# Varying an antibody Fv against a Rhizobiaceae transcriptional regulator

The target was a transcriptional regulator protein from Rhizobiaceae, or possibly one domain of it.

Target sequence: MKTDTKRAIGRSPAVSILSDREIRCLQLVAEGMRSDEAANALVLSREEVNQALVSAQEKLEASNLMHAVSLAMLIGVIDHTDPHQPK

Starting Fv, numbered sequentially along each chain: VH: EVQLVESGGGLVKPGGSLRLSCAASGFTFSNKYMHWVRQTPEKRLEWVATITGRLGNTYFPDSVKGRFTISRDNAKNSLYLQMNSLRAEDTAVYYCARLPSIIITPNSGSDGVWGQGTTVTVSS VL: DIVMTQTPLSLSVTPGQPASISCKSSQRLVHYNGKNLLNWYLQKPGQSPQLLIYYASNRLSGVPDRFSGSGSGTDFTLKISRVEAEDVGVYYCMQQVSDSITFGGGTKVEIK

Structure prediction before any mutation:
Amino acid sequence: MKTDTKRAIGRSPAVSILSDREIRCLQLVAEGMRSDEAANALVLSREEVNQALVSAQEKLEASNLMHAVSLAMLIGVIDHTDPHQPK
Amino acid sequence: EVQLVESGGGLVKPGGSLRLSCAASGFTFSNKYMHWVRQTPEKRLEWVATITGRLGNTYFPDSVKGRFTISRDNAKNSLYLQMNSLRAEDTAVYYCARLPSIIITPNSGSDGVWGQGTTVTVSS
Amino acid sequence: DIVMTQTPLSLSVTPGQPASISCKSSQRLVHYNGKNLLNWYLQKPGQSPQLLIYYASNRLSGVPDRFSGSGSGTDFTLKISRVEAEDVGVYYCMQQVSDSITFGGGTKVEIK
Repeated sequence: MKTDTKRAIGRSPAVSILSDREIRCLQLVAEGMRSDEAANALVLSREEVNQALVSAQEKLEASNLMHAVSLAMLIGVIDHTDPHQPK
Repeated sequence: EVQLVESGGGLVKPGGSLRLSCAASGFTFSNKYMHWVRQTPEKRLEWVATITGRLGNTYFPDSVKGRFTISRDNAKNSLYLQMNSLRAEDTAVYYCARLPSIIITPNSGSDGVWGQGTTVTVSS
Repeated sequence: DIVMTQTPLSLSVTPGQPASISCKSSQRLVHYNGKNLLNWYLQKPGQSPQLLIYYASNRLSGVPDRFSGSGSGTDFTLKISRVEAEDVGVYYCMQQVSDSITFGGGTKVEIK
């Protein structure tokens, strides 16, 4: 019996909403943080940040992390960030 | 130009199996969500399966869950649908498709493109 | 699943006359980004479906401006201002808001 391995997580089609964690991680990367810096800022493990960024890249169909940041800005879930201006 | 070309359809008896293939070209396949959608003889369109690009997570409606498996080979730009325990109600034209993104504005060059379809007939 | 109801089931239209197709959803189709995630497809005879309208009202590049989409929430309309012979086929609405993707039942448009 293998019913657990065949269930979709949450019955979600692939077009899932970006989670709060995913958005927060993308925002900090957009502000110029490395993943370890983002982990400190959010009080998360480095693995949790990496998982969130990989998941966000997947949902955005991005080629890499910076492409994911650009797409997230385009759809308005994160802000354009000037490192010389506070948000 | 973006193209999706399905193959593998045919006539099969109830309880049988078929494997459909889709060859993709003209866009970056490996990071794109891909879908199978079928059209019944009554002309209803039904979503059948989704697979994500990088992680390869899969999703199915209850009507085919447990009987159908979707897979991809990113090195070959190919998408597959394995259909087992086929029933008469699975008779349809099966399309490989890029559905519009709900996160990214559909103008990426590949959104909304469907193949020509491959016909599956499940009949005694 | 979100049920998508299209009316009418078929239309016969004199060339050059307008056509209007309704799509009603059992739930609101507004996504977290404020967009109505309702798409319109045309399937011409012998062809696969082709996307016409996304986000309820946006024409895909290359779609003639005689096609227009409108509506929000649960009620959506596709209008063709002057039907041409190449517009013949079956029109479908589609939603992607819920866990399951669903389509309307289709509206066949023919020339009288």

All structures and binding changes described here were predicted by a computational model, and none was measured.

## Round 1

The starting design, the first template, received heavy T50F + R54H. Heavy T50 had rested against target A14, while heavy R54 had hydrogen-bonded to target Q57 and E58. The predicted effect was strongly negative, and the template was kept. The variant could not be placed reliably on the target, so neither mutation could be singled out.

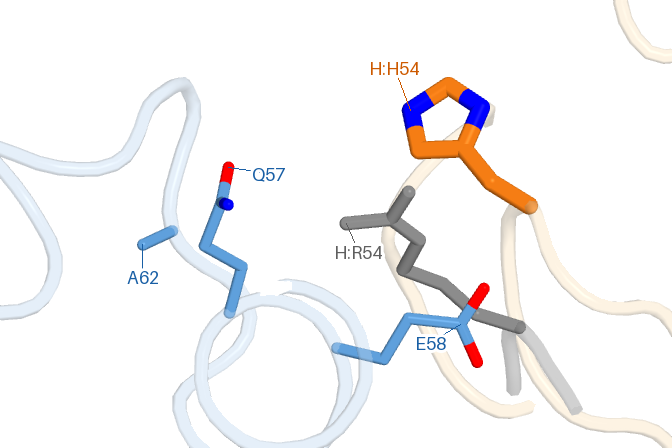
Heavy R54H is shown with the old side chain in gray, the new one in orange, and target Q57, E58 and A62 in blue. Here and below, any dashes link polar atoms that lie close in one sampled model; the description keeps to bonds found in a majority of the models.

## Round 2

Heavy Y33I replaced a tyrosine that lay against target E58, K59 and E61. The mutation was predicted to improve binding and entered the template. Isoleucine kept the backbone hydrogen bond to target E61 and traded contact with E58 for V15. Elsewhere, heavy L55 reached target V54, and light Y32 bonded to the backbone of target L18. A compact aliphatic side chain probably suited the nonpolar valine and lysine stem.

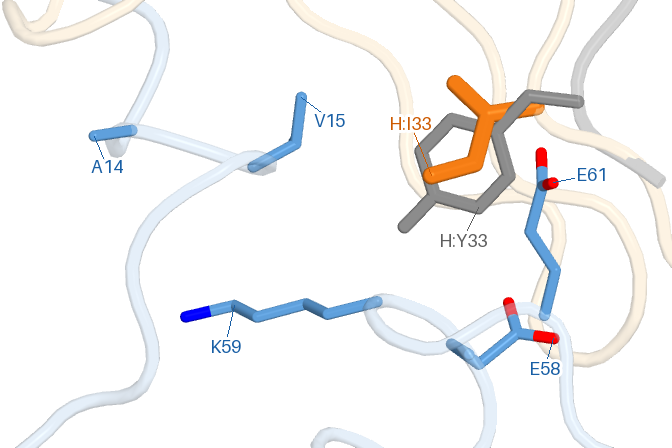
Heavy Y33I is shown among target V15, E58, K59 and E61.

## Round 3

Heavy I104Y + light Y32I came next. Heavy I104 had no consistent partner, whereas light Y32 contacted target I75 and V77 and bonded to the L18 backbone. This variant ranked far lower and was discarded. No dependable binding arrangement emerged, leaving the cause unresolved.

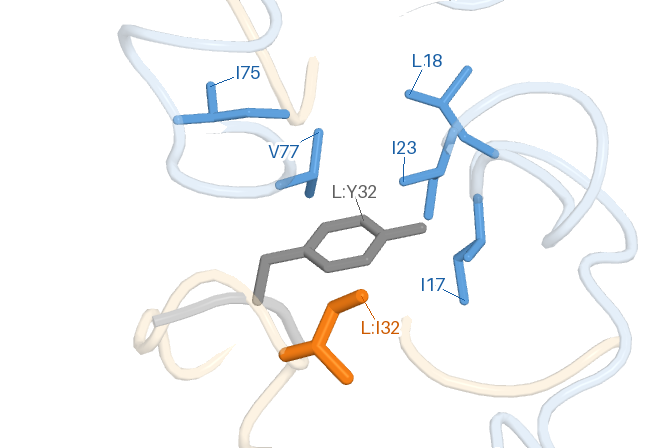
Light Y32I is shown near target L18, I75 and V77.

## Round 4

Light H31Y enlarged a ring that leaned on target I17. Predicted binding was essentially unchanged, and the template stood. Tyrosine kept that contact, reached target V77 and hydrogen-bonded to the L18 backbone. However, light Y32 lost its own bond to that backbone and heavy R54 its packing against target E58, so gains and losses may have cancelled.

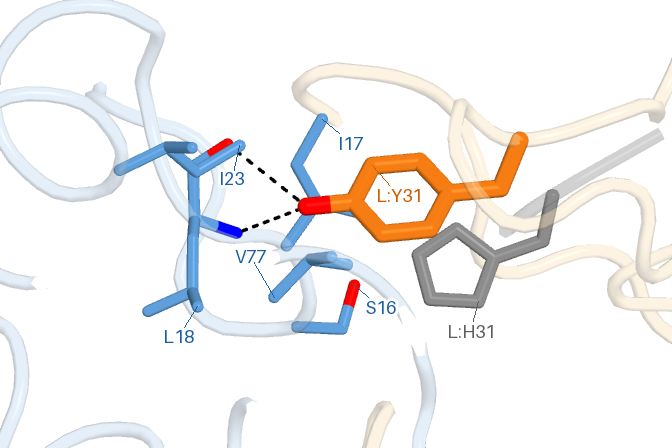
Light H31Y appears beside target I17, L18 and V77.

## Round 5

In heavy G56R + light D99T, the original glycine had grazed target E58, and the aspartate had contacted target S12 and P13. A large predicted loss ruled the pair out. The modelled complex was too uncertain for its contacts to explain why.

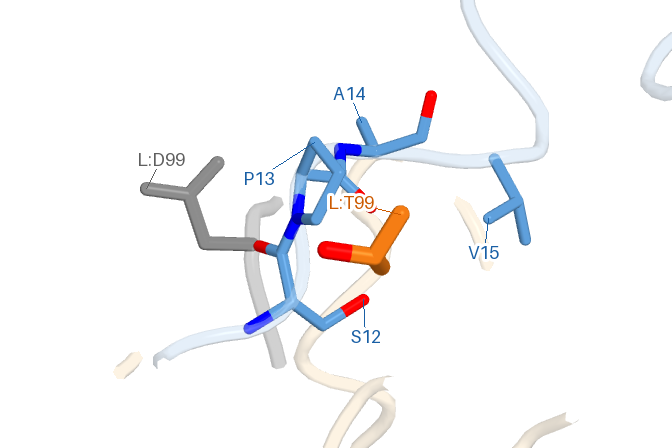
Light D99T is overlaid on the template's pose, near target S12, P13, A14 and V15.

## Round 6

Light H31S removed the ring touching target I17. The predicted effect was neutral, and the mutation was not adopted. Serine found no lasting partner, and heavy R54 lost its packing against target E58, suggesting that neither lost contact contributed much.

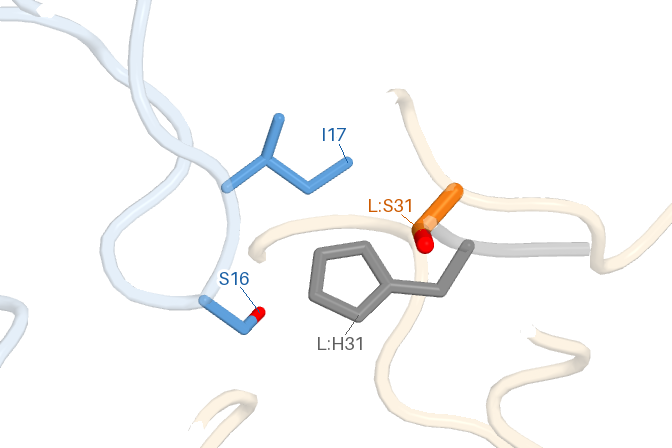
Light H31S is shown with target S16 and I17.

## Round 7

Light N33G removed a side chain that hydrogen-bonded to the backbone of target I75. The variant ranked about level with the template, which was retained. Glycine only brushed target I75 and G76, and heavy R54 again lost its packing. A new contact between heavy I102 and target K59 may have compensated.

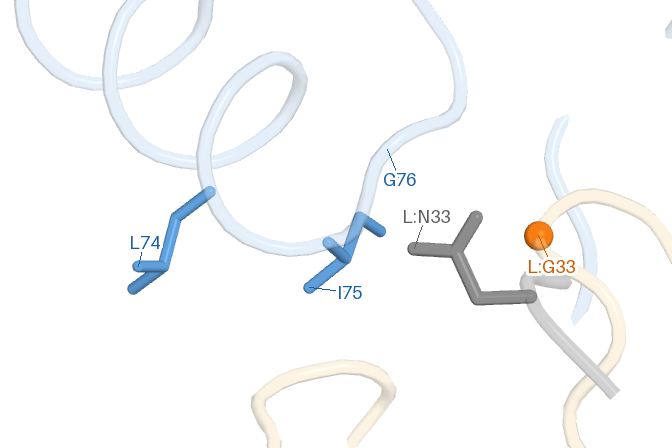
Light N33G appears alongside target L74, I75 and G76.

## Round 8

Heavy T58K + light S98D altered a threonine without a regular partner and a serine that skimmed target A14. The pair was expected neither to help nor to hurt, and was set aside. Lysine remained unengaged and aspartate only grazed target A14 and I17, so both charges were probably too peripheral to matter.

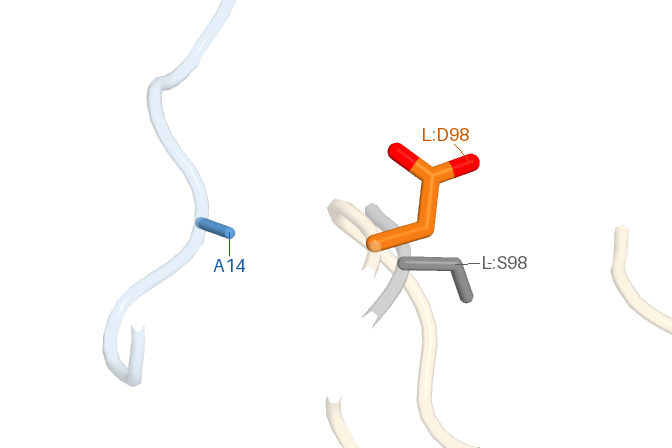
Light S98D is shown next to target A14.

## Round 9

Light H31L substituted an aliphatic side chain for the histidine against target I17. There was no appreciable predicted gain or loss, so the template stayed. Leucine made only faint contact with that isoleucine. With tyrosine, serine and leucine all neutral, this position appeared tolerant.

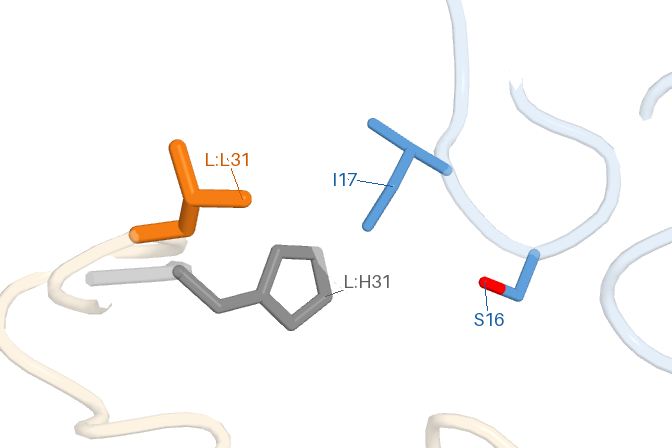
Light H31L is shown with target S16 and I17.

## Round 10

Heavy P106L + light H31Y changed a CDR-H3 proline lacking stable target contact, along with the histidine against target I17. The predicted effect was positive, and both mutations were carried forward.

Leucine settled against target L74 and I75, while tyrosine repeated its round 4 contacts. Heavy I102 also reached target K59, light Q96 met target S16, and heavy D111 no longer lay near the like charge of target E61. Because light H31Y alone had been neutral on the same template, the leucine's hydrophobic contacts probably supplied the gain, although cooperation with the tyrosine remained possible.

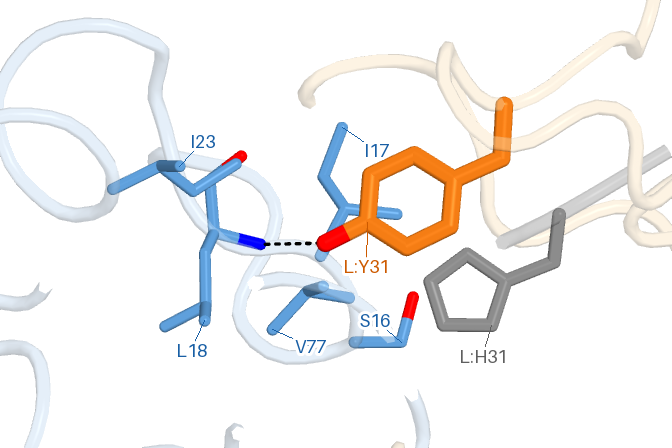
Light H31Y is shown among target I17, L18, I23 and V77.

## Round 11

Heavy N31K + S101E changed two neighbors of target E61: the asparagine had bonded to its backbone, and the serine had touched it lightly. The pair was predicted to impair binding severely and was dropped. Lysine bonded to target S63 instead, while glutamate brought a negative charge close to E61. Repulsion, together with contacts lost by heavy I102 and L106, plausibly outweighed a new salt bridge from heavy K32 to target E61, though neither mutation was tested alone.

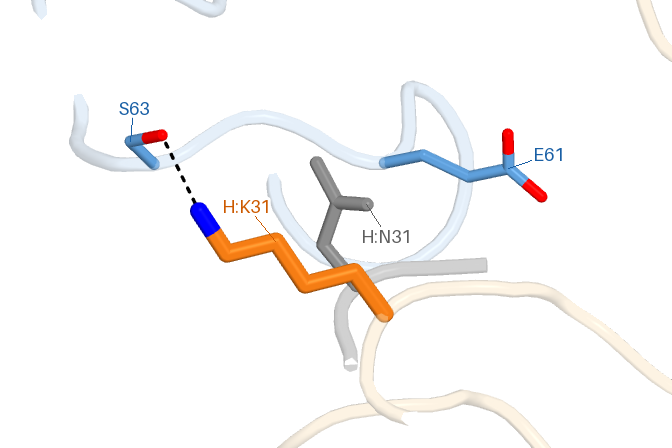
Heavy N31K appears beside target E61 and S63.

## Round 12

Heavy I33T + I102W replaced two isoleucines. The first had contacted target V15, K59 and E61, and the second target S16, I17, L18, K59 and L60. The variant ranked lower, leaving the template in place.

Threonine retained only the backbone bond to target E61. Tryptophan bonded to the target S16 backbone and reached I75 and V77, but gave up L18 and K59. The Fv shifted, and heavy I103 and L106 lost target I75. Either reduced packing by threonine or the bulk of tryptophan could have been responsible.

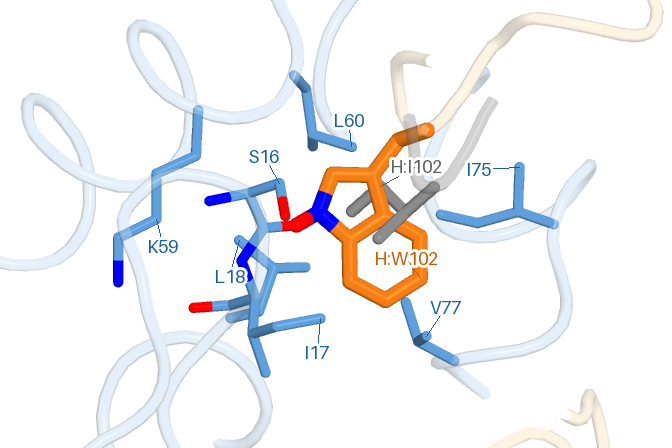
Heavy I102W is shown among target S16, I17, L18, K59, L60, I75 and V77.

## Round 13

Heavy I103F + light Y31M changed an isoleucine touching target I75 and a tyrosine engaging target I17, V77 and the L18 backbone. The combination was expected to hurt binding and was not kept. Phenylalanine added target L60, while methionine held only target I17. The Fv moved, drawing heavy I102 off target L18 and K59 and returning heavy D111 toward target E61. Given the earlier tolerance at light 31, the larger phenylalanine seemed the likelier cause, but it was not isolated.

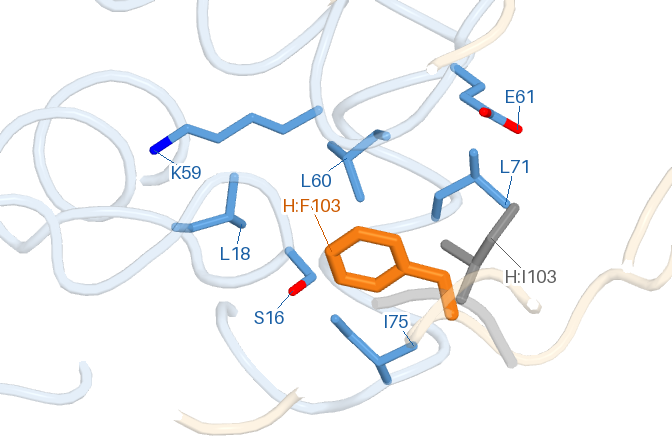
Heavy I103F is shown near target K59, L60, L71 and I75.

## Round 14

Heavy T58I + light N33K replaced an unengaged threonine and an asparagine that now only skimmed target I75, G76 and V77. The result was a predicted gain, and this variant became the template. Isoleucine lightly touched target R7 and A8, and lysine hydrogen-bonded to the target G76 backbone, while some contacts with target V15, S16 and V77 lapsed. A long, positively charged donor may have suited the loop's backbone carbonyl, but the credit could not be divided between the mutations.

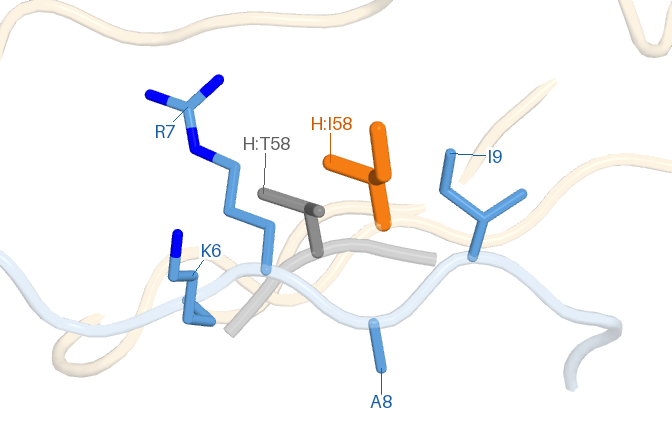
Heavy T58I appears with target K6, R7, A8 and I9.

## Round 15

In heavy R54T + light S98D, the original arginine had bonded to target Q57 and E58, and the serine had grazed target S12. The predicted effect was negative, so the template was retained. Threonine contacted target V54 and bonded to E58, while aspartate brushed target P13, A14 and V15. The Fv shifted, costing heavy N31 and I33 their bonds to target E61, and heavy I33 its contact with target V15. This disturbance of CDR-H1 probably outweighed the new contacts.

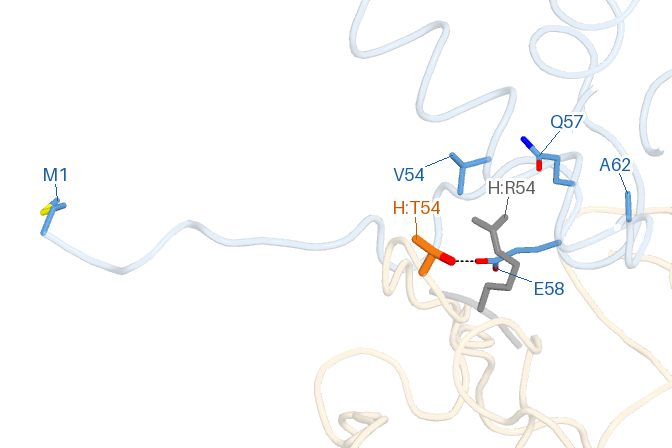
Heavy R54T is shown beside target V54, Q57 and E58.

## Round 16

Heavy N31H + light S100K replaced the asparagine bonded to the target E61 backbone and a serine at the fringe of target S12 and P13. Predicted binding held steady, and neither mutation was adopted. Histidine rested against target S63, and lysine found no regular partner. The asparagine's bond thus seemed replaceable, which supported charge repulsion as an explanation for round 11.

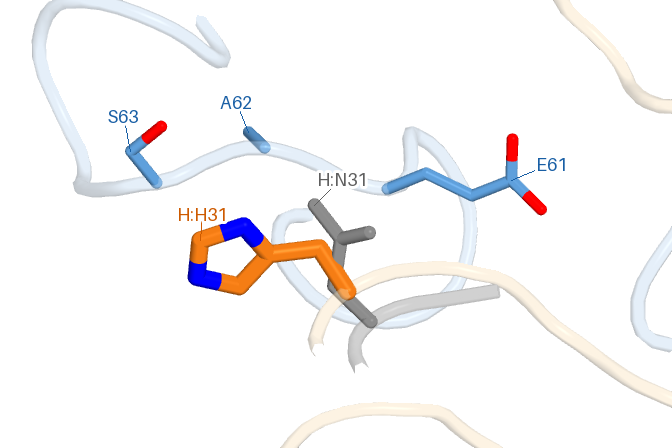
Heavy N31H appears near target E61, A62 and S63.

## Round 17

Heavy R54L + I102V altered the arginine bonded to target Q57 and E58 and the isoleucine spanning target S16, I17, L18, K59 and L60. The variant ranked alongside the template and did not replace it. Leucine lay against target Q57 and E58 without hydrogen bonds, and valine kept all the isoleucine's partners except L60. Packing could apparently stand in for the arginine's bonds, at least in this pairing.

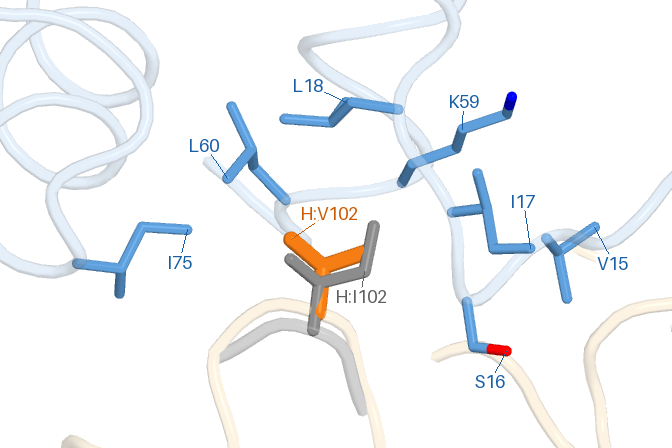
Heavy I102V is shown among target S16, I17, L18, K59 and L60.

## The final design

The best design was the round 14 template, carrying heavy Y33I + T58I + P106L and light H31Y + N33K. It ranked far higher than the start in predicted binding, and its interface was modelled with confidence.

Final sequence: VH: EVQLVESGGGLVKPGGSLRLSCAASGFTFSNKIMHWVRQTPEKRLEWVATITGRLGNIYFPDSVKGRFTISRDNAKNSLYLQMNSLRAEDTAVYYCARLPSIIITLNSGSDGVWGQGTTVTVSS VL: DIVMTQTPLSLSVTPGQPASISCKSSQRLVYYKGKNLLNWYLQKPGQSPQLLIYYASNRLSGVPDRFSGSGSGTDFTLKISRVEAEDVGVYYCMQQVSDSITFGGGTKVEIK

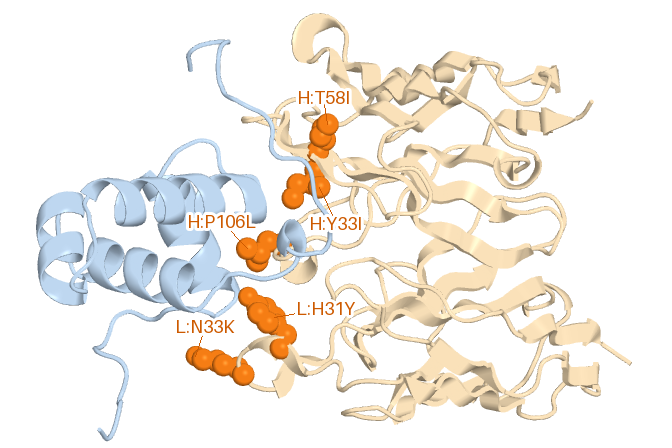
The whole complex is shown with the target in pale blue, the Fv in pale orange, and side chains differing from the start as orange spheres.

## What this target wants from a binder

The predictions favored medium-sized aliphatic side chains at the center of the interface: isoleucine at heavy 33 against target V15 and K59, isoleucine or perhaps valine at heavy 102 against target S16 to L18 and K59, and leucine at heavy 106 against target L74 and I75.

Around this center, the preferred design paired heavy R98 with target E61 in a salt bridge and hydrogen-bonded CDR-H2 to target E58. Light Y32 covered target I23 and V77, and together with light K33 and K35 bonded to the target backbone from I75 to V77. Light 31 accepted varied side chains.

The predictions disfavored variants that added negative charge beside target E61, put bulky aromatics at heavy 102 or 103, or stripped packing from heavy 33. The pairs heavy T50F + R54H, heavy I104Y + light Y32I and heavy G56R + light D99T also ranked far lower. All these cautions came from paired mutations, so they applied most firmly to the combinations tested.